Recognition of profilin by an antibody Fv

Profilin is a small actin-binding protein, and the target here was a metazoan form. The site lay across the helices near its two termini and the adjoining loops, a surface rich in aromatic side chains.

Target sequence: MSWQDYVDKQLLGTKCVTKACIAGLDGAVWAKSDGFEVSKEEVAKLVAGFDNQDILTGSGVTLAGQRYIYLSGTDRVIRAKLGKVGVHCMKTTQAVVVSLYEDPIQPQQAASVVEKLGDYLVSCGY

Starting Fv: VH: EVQLVQSGAEVKKPGASVKVSCKASGYTFTKYELHWVRQAPGQGLEWIGYIALQLDFTTYARKFQGRVTMTADTSTSTVYMELSSLRSEDTAVYYCARLPRNRRNRETYWGQGTLVTVSS VL: DVQVTQSPSSLSASVGDRVTITCRSSQSISSGPNPVFLSWYLHKPGKAPQLLIYETSNRYSGVPDRFSGSGSGTDFTLTISSLQPEDFATYYCQQRSLFSVTFGQGTKVEIK

Numbering runs sequentially along each chain, not by an antibody scheme. Binder residues are labelled heavy-chain or light-chain, and unlabelled residues are profilin's. All structures and effects on binding were computed predictions, plausible perhaps, but never measured.

1. The light-chain swap F99Y added a hydroxyl to a ring that rested against profilin's Met1, Ser2, Trp3 and Tyr6. It was a large predicted loss for binding. The design could not be placed reliably on the target, so its contacts were unknown. The site may have lacked room or a polar partner for the hydroxyl.

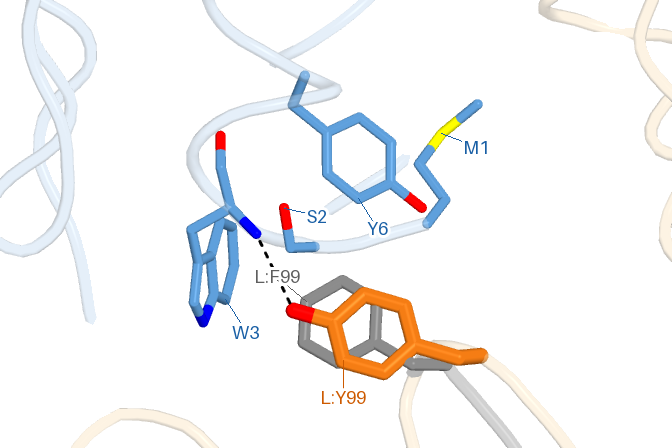
Light-chain F99Y beside Met1, Ser2, Trp3 and Tyr6, with the old side chain gray, the new one orange and profilin's residues blue. These views use one predicted model apiece and draw its polar contacts as dashes; the description keeps to bonds found in a majority of the models.

2. Heavy-chain Q54K+L55Y was combined with light-chain F37W. The glutamine had touched Tyr120, the leucine Gln10, Lys116 and Tyr120, and the phenylalanine Tyr126. The design was predicted to bind more loosely than the parent sequence, the best design up to that point. No dependable binding geometry emerged. Crowding by the larger rings or repulsion near Lys116 could have contributed.

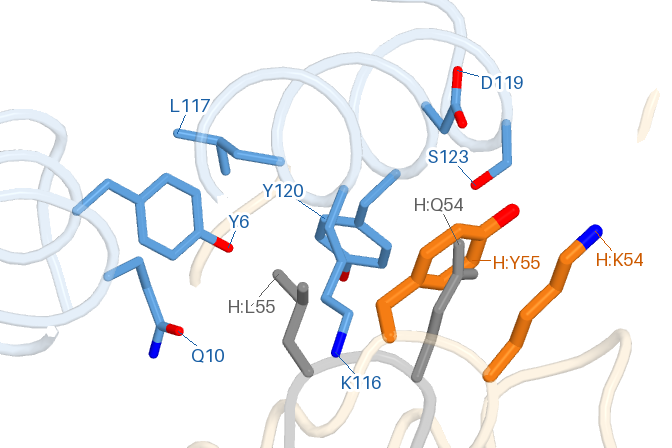
Heavy-chain Q54K+L55Y near profilin's Gln10, Lys116, Asp119 and Tyr120.

3. Heavy-chain L55F changed only the leucine lying against Gln10, Lys116 and Tyr120. Following this swap, the Fv was expected to bind less tightly. The ring kept those partners and added Leu117, while light-chain Asn34 gained a hydrogen bond to Trp3 and light-chain Leu98 reached Tyr120. Heavy-chain Ala52 lost touch with Tyr120. The contacts, broader on balance, did not explain the decline.

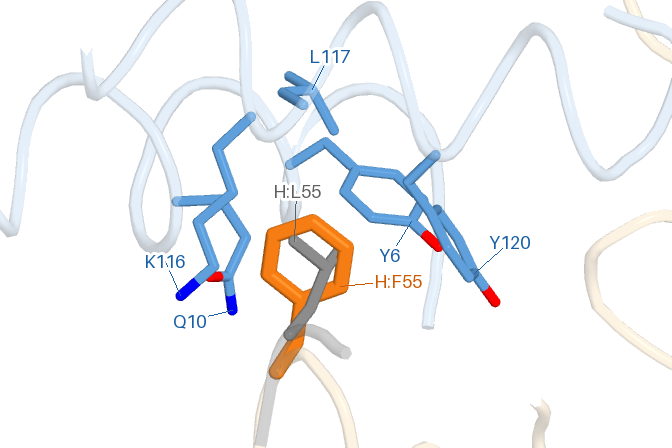
Heavy-chain L55F among profilin's Tyr6, Gln10, Lys116, Leu117 and Tyr120.

4. Heavy-chain Q54Y and light-chain G32P replaced a glutamine resting on Tyr120 and a glycine that grazed Trp30. The computed verdict was a gain, and this design became the parent sequence. The tyrosine lay against Lys116 and Tyr120 and hydrogen-bonded to Lys116 through its own backbone, whereas the proline found no lasting partner. Heavy-chain Arg101 and Asn102 picked up contacts with Ser123, and heavy-chain Ala52 left Tyr120. The ring may have covered the helix better and the proline may have stiffened its loop, but neither was tested alone.

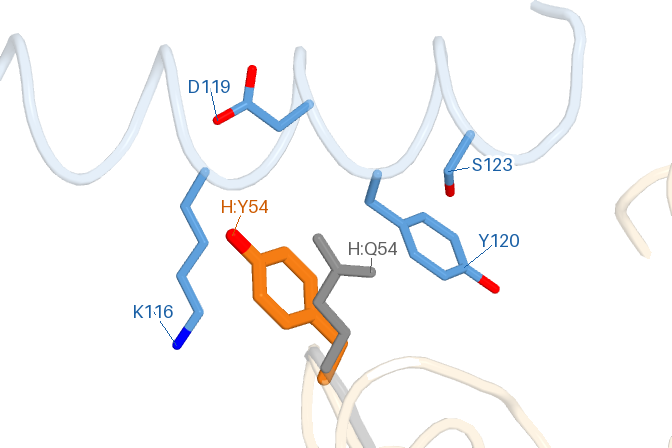
Heavy-chain Q54Y with profilin's Lys116, Asp119, Tyr120 and Ser123.

5. Heavy-chain L55E was paired with light-chain P33L. In the new parent sequence the leucine touched Lys116, Leu117 and Tyr120, while the proline sat against Trp3 and Trp30, its backbone hydrogen-bonded to Trp3. Introduced together, the swaps were a severe setback for predicted binding. No trustworthy complex resulted. Burying a carboxylate is costly, as is loosening a well-shaped loop, and either might have applied.

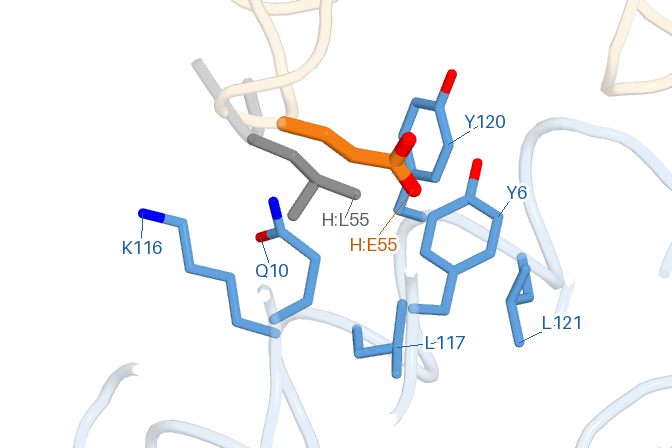
Heavy-chain L55E, laid onto the earlier design's pose, near profilin's Gln10, Lys116, Leu117 and Tyr120.

6. Light-chain F99V removed the ring that met Met1, Ser2, Trp3 and Tyr6. With valine swapped in, the Fv ended up a much weaker binder in the prediction. Its position on profilin was uncertain. Since both tyrosine and valine fared badly, this patch probably suited the particular size and nonpolar character of phenylalanine.

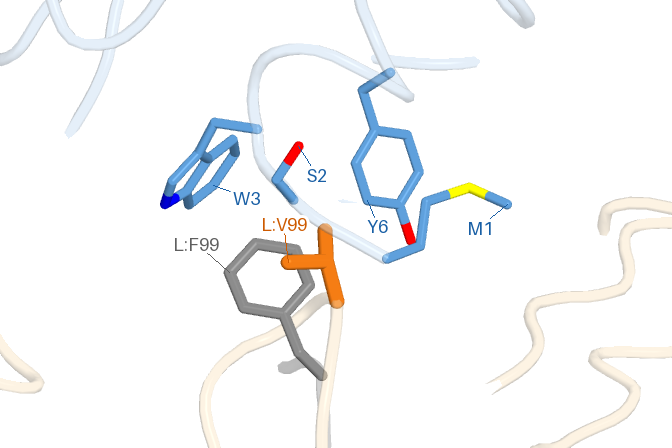
Light-chain F99V facing profilin's Met1, Ser2, Trp3 and Tyr6.

7. Heavy-chain E33T+L55A shortened a glutamate that just reached Tyr120 and the leucine covering Lys116, Leu117 and Tyr120. The pair was a large loss for modelled binding. No reliable contacts could be read. Alanine may have left the helix face poorly covered, although losing the glutamate could also have mattered.

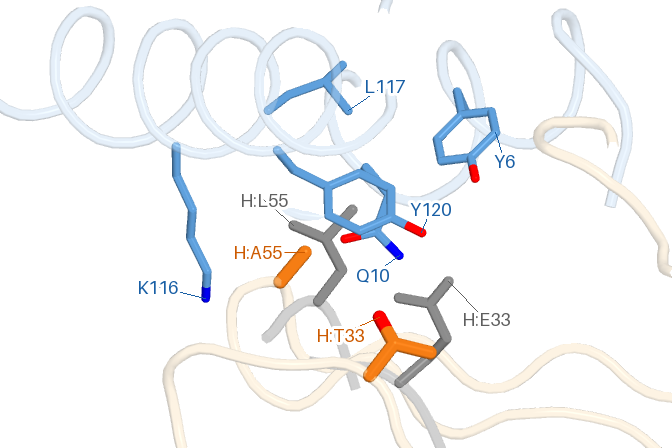
Heavy-chain E33T+L55A near profilin's Gln10, Lys116, Leu117 and Tyr120.

8. Heavy-chain E33W accompanied light-chain P33Q+F99V. The glutamate had brushed Tyr120, the proline had met Trp3 and Trp30, and the phenylalanine had covered the N-terminal patch. The prediction flagged this design as far looser than the parent sequence. It gave no settled arrangement. Light-chain F99V had been very damaging alone, so little could be inferred about the other swaps.

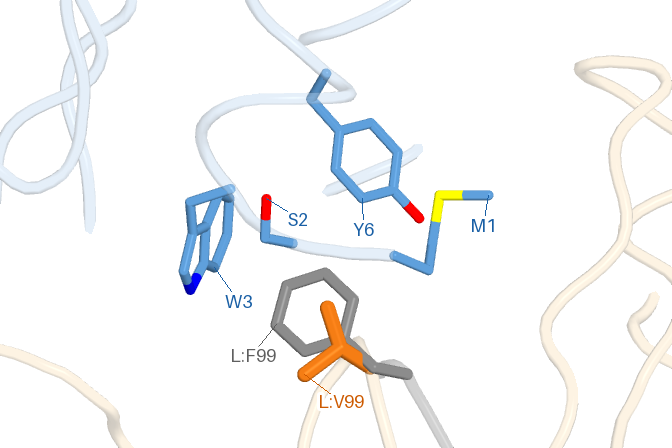
Light-chain F99V alongside profilin's Met1, Ser2, Trp3 and Tyr6.

9. Light-chain S97I enlarged a serine in only glancing contact with Tyr126. After this swap, the Fv was expected to bind much less tightly. The complex was too uncertain to reveal why. A bulky, branched residue might have distorted the loop carrying light-chain Leu98 and Phe99.

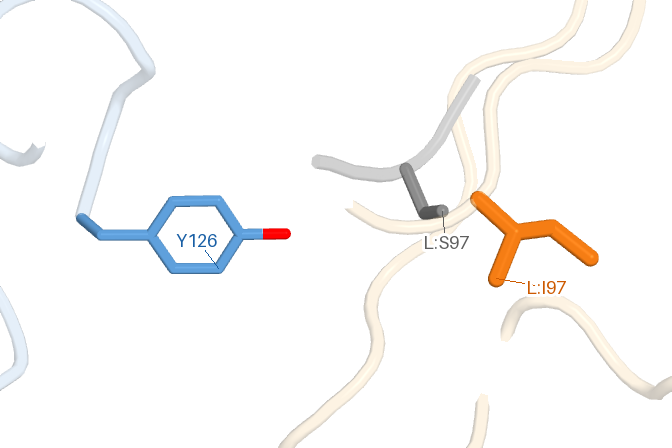
Light-chain S97I next to profilin's Tyr126.

10. Heavy-chain F57Y+R101K altered a phenylalanine lying on Met1 and Tyr6, and an arginine that touched Ser123 and Cys124 and hydrogen-bonded to the former. The predicted verdict was a loss. Tyrosine kept the ring's partners, but lysine retained only Cys124. Heavy-chain Glu33 gained a hydrogen bond to Tyr120. The cost may have come from the added hydroxyl or from the lost hold on Ser123.

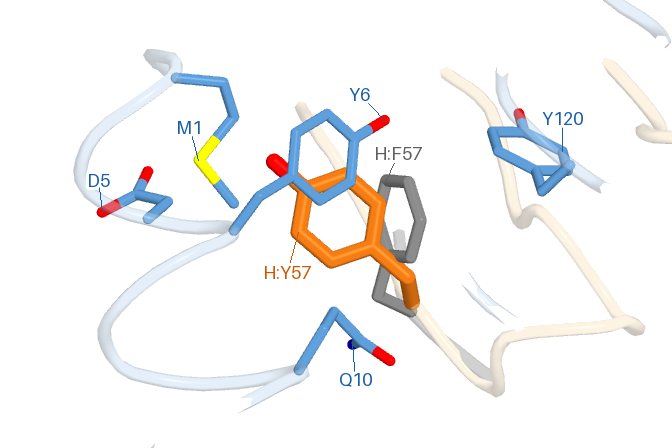
Heavy-chain F57Y near profilin's Met1, Asp5, Tyr6 and Gln10.

11. Heavy-chain R101T replaced the same arginine at Ser123 and Cys124. Introduced alone, it was a neutral change for predicted binding and was not carried forward. Threonine touched Cys124 and hydrogen-bonded to its backbone. Heavy-chain Glu33 and Ala52 engaged Tyr120, while heavy-chain Asn102 lost its bonds to the backbone of Ser123 and Cys124. These exchanges apparently balanced, suggesting that a long cationic side chain was dispensable here.

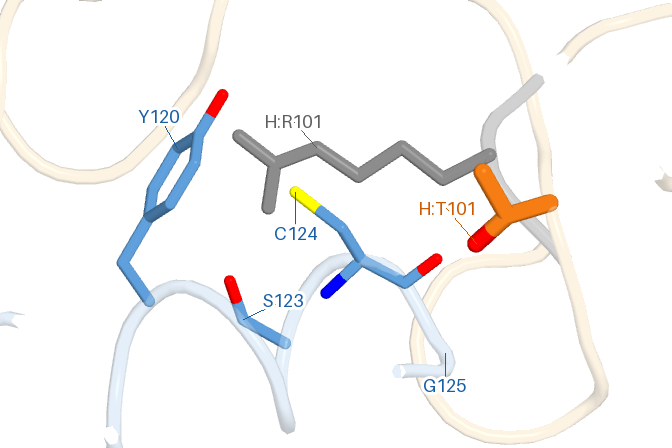
Heavy-chain R101T with profilin's Tyr120, Ser123, Cys124 and Gly125.

12. Light-chain L98V trimmed a leucine that bridged Trp3, Tyr6, Cys124 and Tyr126 and hydrogen-bonded through its backbone to Tyr126. With valine in place, the Fv came out a far weaker predicted binder. No convincing bound structure was found. Valine, shorter and branched nearer the backbone, probably could not span both terminal regions of profilin.

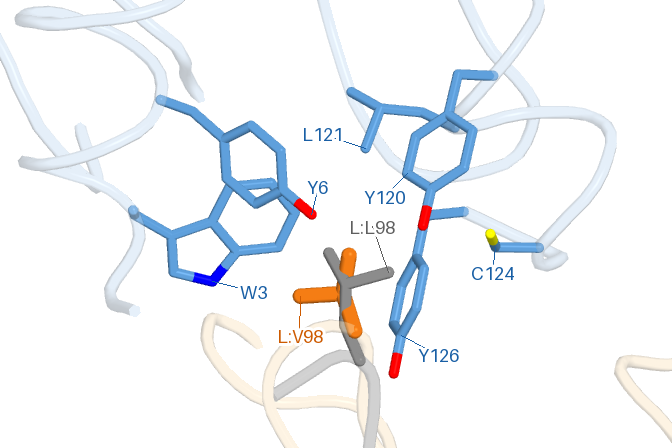
Light-chain L98V among profilin's Trp3, Tyr6, Cys124 and Tyr126.

13. Heavy-chain F57Y and light-chain S97K changed the ring on Met1 and Tyr6 and the serine at the edge of Tyr126. The combination was a loss for computed binding. Tyrosine kept only Tyr6, and lysine merely skimmed Tyr126. Light-chain Phe37 lost Tyr126, while heavy-chain Ala52 regained Tyr120. Both designs containing heavy-chain F57Y had declined, which cast suspicion on that swap without isolating it.

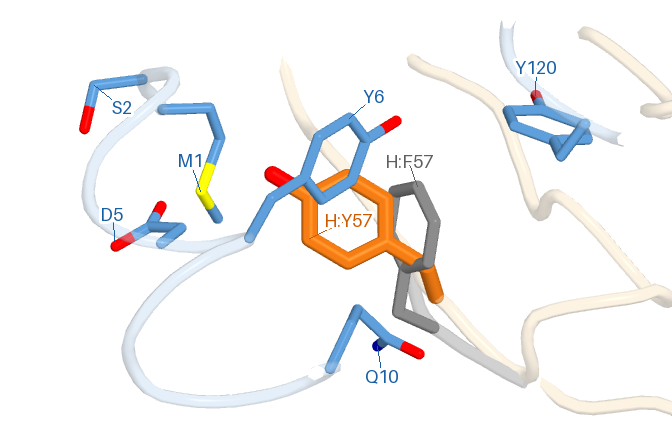
Heavy-chain F57Y beside profilin's Met1, Ser2, Tyr6 and Gln10.

14. Heavy-chain F57M+N105Q was joined by light-chain S30N. The phenylalanine had touched Met1 and Tyr6, the asparagine had hydrogen-bonded to the Ser123 backbone, and the serine had no regular partner. The design was predicted to bind more tightly than the parent sequence and replaced it. Methionine reached Gln10 as well as Met1 and Tyr6. Glutamine kept the backbone bond, lay against Ser123 and bonded to its side chain, while the new asparagine made no persistent contact. Heavy-chain Glu33 and Ala52 engaged Tyr120, and heavy-chain Arg101 and Asn102 released Ser123. Methionine's flexibility or glutamine's reach could have helped, but their shares were inseparable.

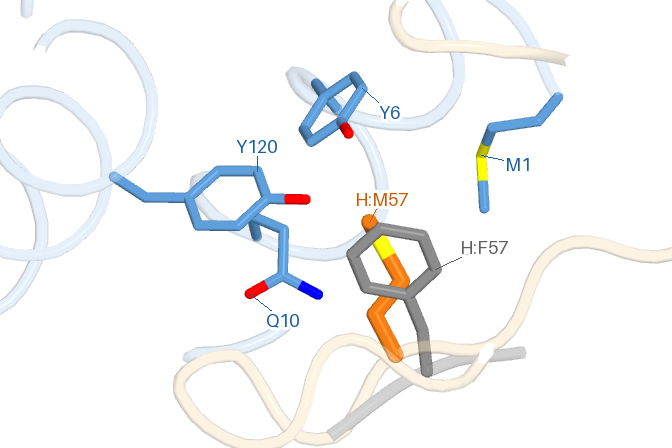
Heavy-chain F57M with profilin's Met1, Tyr6, Gln10 and Tyr120.

15. Light-chain P35L replaced a proline that touched Gln94 and Tyr126 and hydrogen-bonded through its backbone to Tyr126. Following this swap, the Fv was expected to bind more tightly, and the change was kept. Leucine preserved the bond and lay against Gly125 and Tyr126. Light-chain Pro32 took up Gln94, and the backbone of light-chain Pro33 bonded to Tyr126. In exchange, Tyr126 lost its contact with light-chain Phe37 and its hydrogen bond with light-chain Leu98, and heavy-chain Leu55 left Lys116. Removing the proline's constraint probably let the loop settle better around profilin's C-terminus.

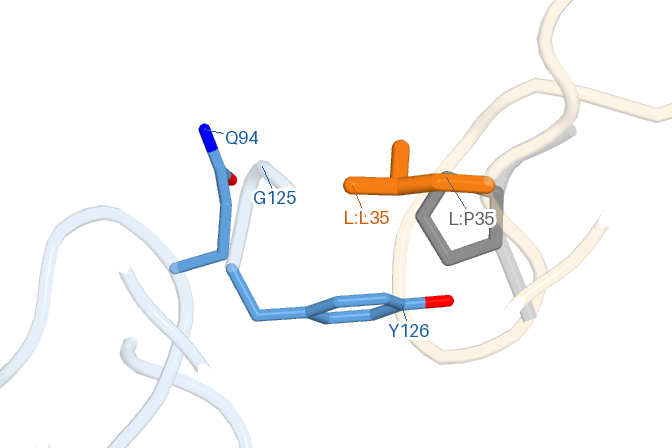
Light-chain P35L beside profilin's Gln94, Gly125 and Tyr126.

The best design overall carried heavy-chain Q54Y+F57M+N105Q and light-chain S30N+G32P+P35L, and its predicted binding was far better than that of the starting Fv.

Final Fv: VH: EVQLVQSGAEVKKPGASVKVSCKASGYTFTKYELHWVRQAPGQGLEWIGYIALYLDMTTYARKFQGRVTMTADTSTSTVYMELSSLRSEDTAVYYCARLPRNRRQRETYWGQGTLVTVSS VL: DVQVTQSPSSLSASVGDRVTITCRSSQSINSPPNLVFLSWYLHKPGKAPQLLIYETSNRYSGVPDRFSGSGSGTDFTLTISSLQPEDFATYYCQQRSLFSVTFGQGTKVEIK

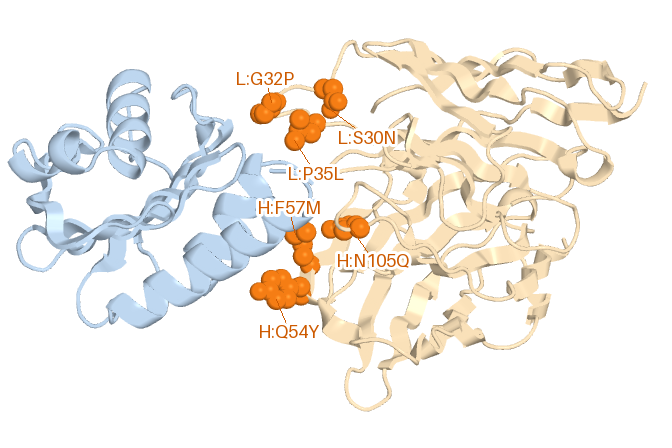
The final complex, with profilin pale blue, the Fv pale orange and the side chains that differ from the start as orange spheres.

The predictions favored a closely fitted nonpolar core, with light-chain Leu98 spanning profilin's terminal regions, light-chain Phe99 on the N-terminal patch and heavy-chain Leu55 against Leu117 and Tyr120. At the C-terminus they preferred leucine to proline at light-chain position 35. Support for aromatic heavy-chain Tyr54 on Lys116 and Tyr120, flexible heavy-chain Met57 on Met1 and Tyr6, and the amide of heavy-chain Gln105 at Ser123 came only from combined swaps, as did the case for keeping light-chain Pro33 against the tryptophans.

They disfavored tyrosine or valine at light-chain position 99, valine at 98 and isoleucine at 97, along with every design that replaced heavy-chain Leu55 or put tyrosine at heavy-chain position 57. In the core, even conservative swaps cost predicted affinity, and the room for improvement lay around it.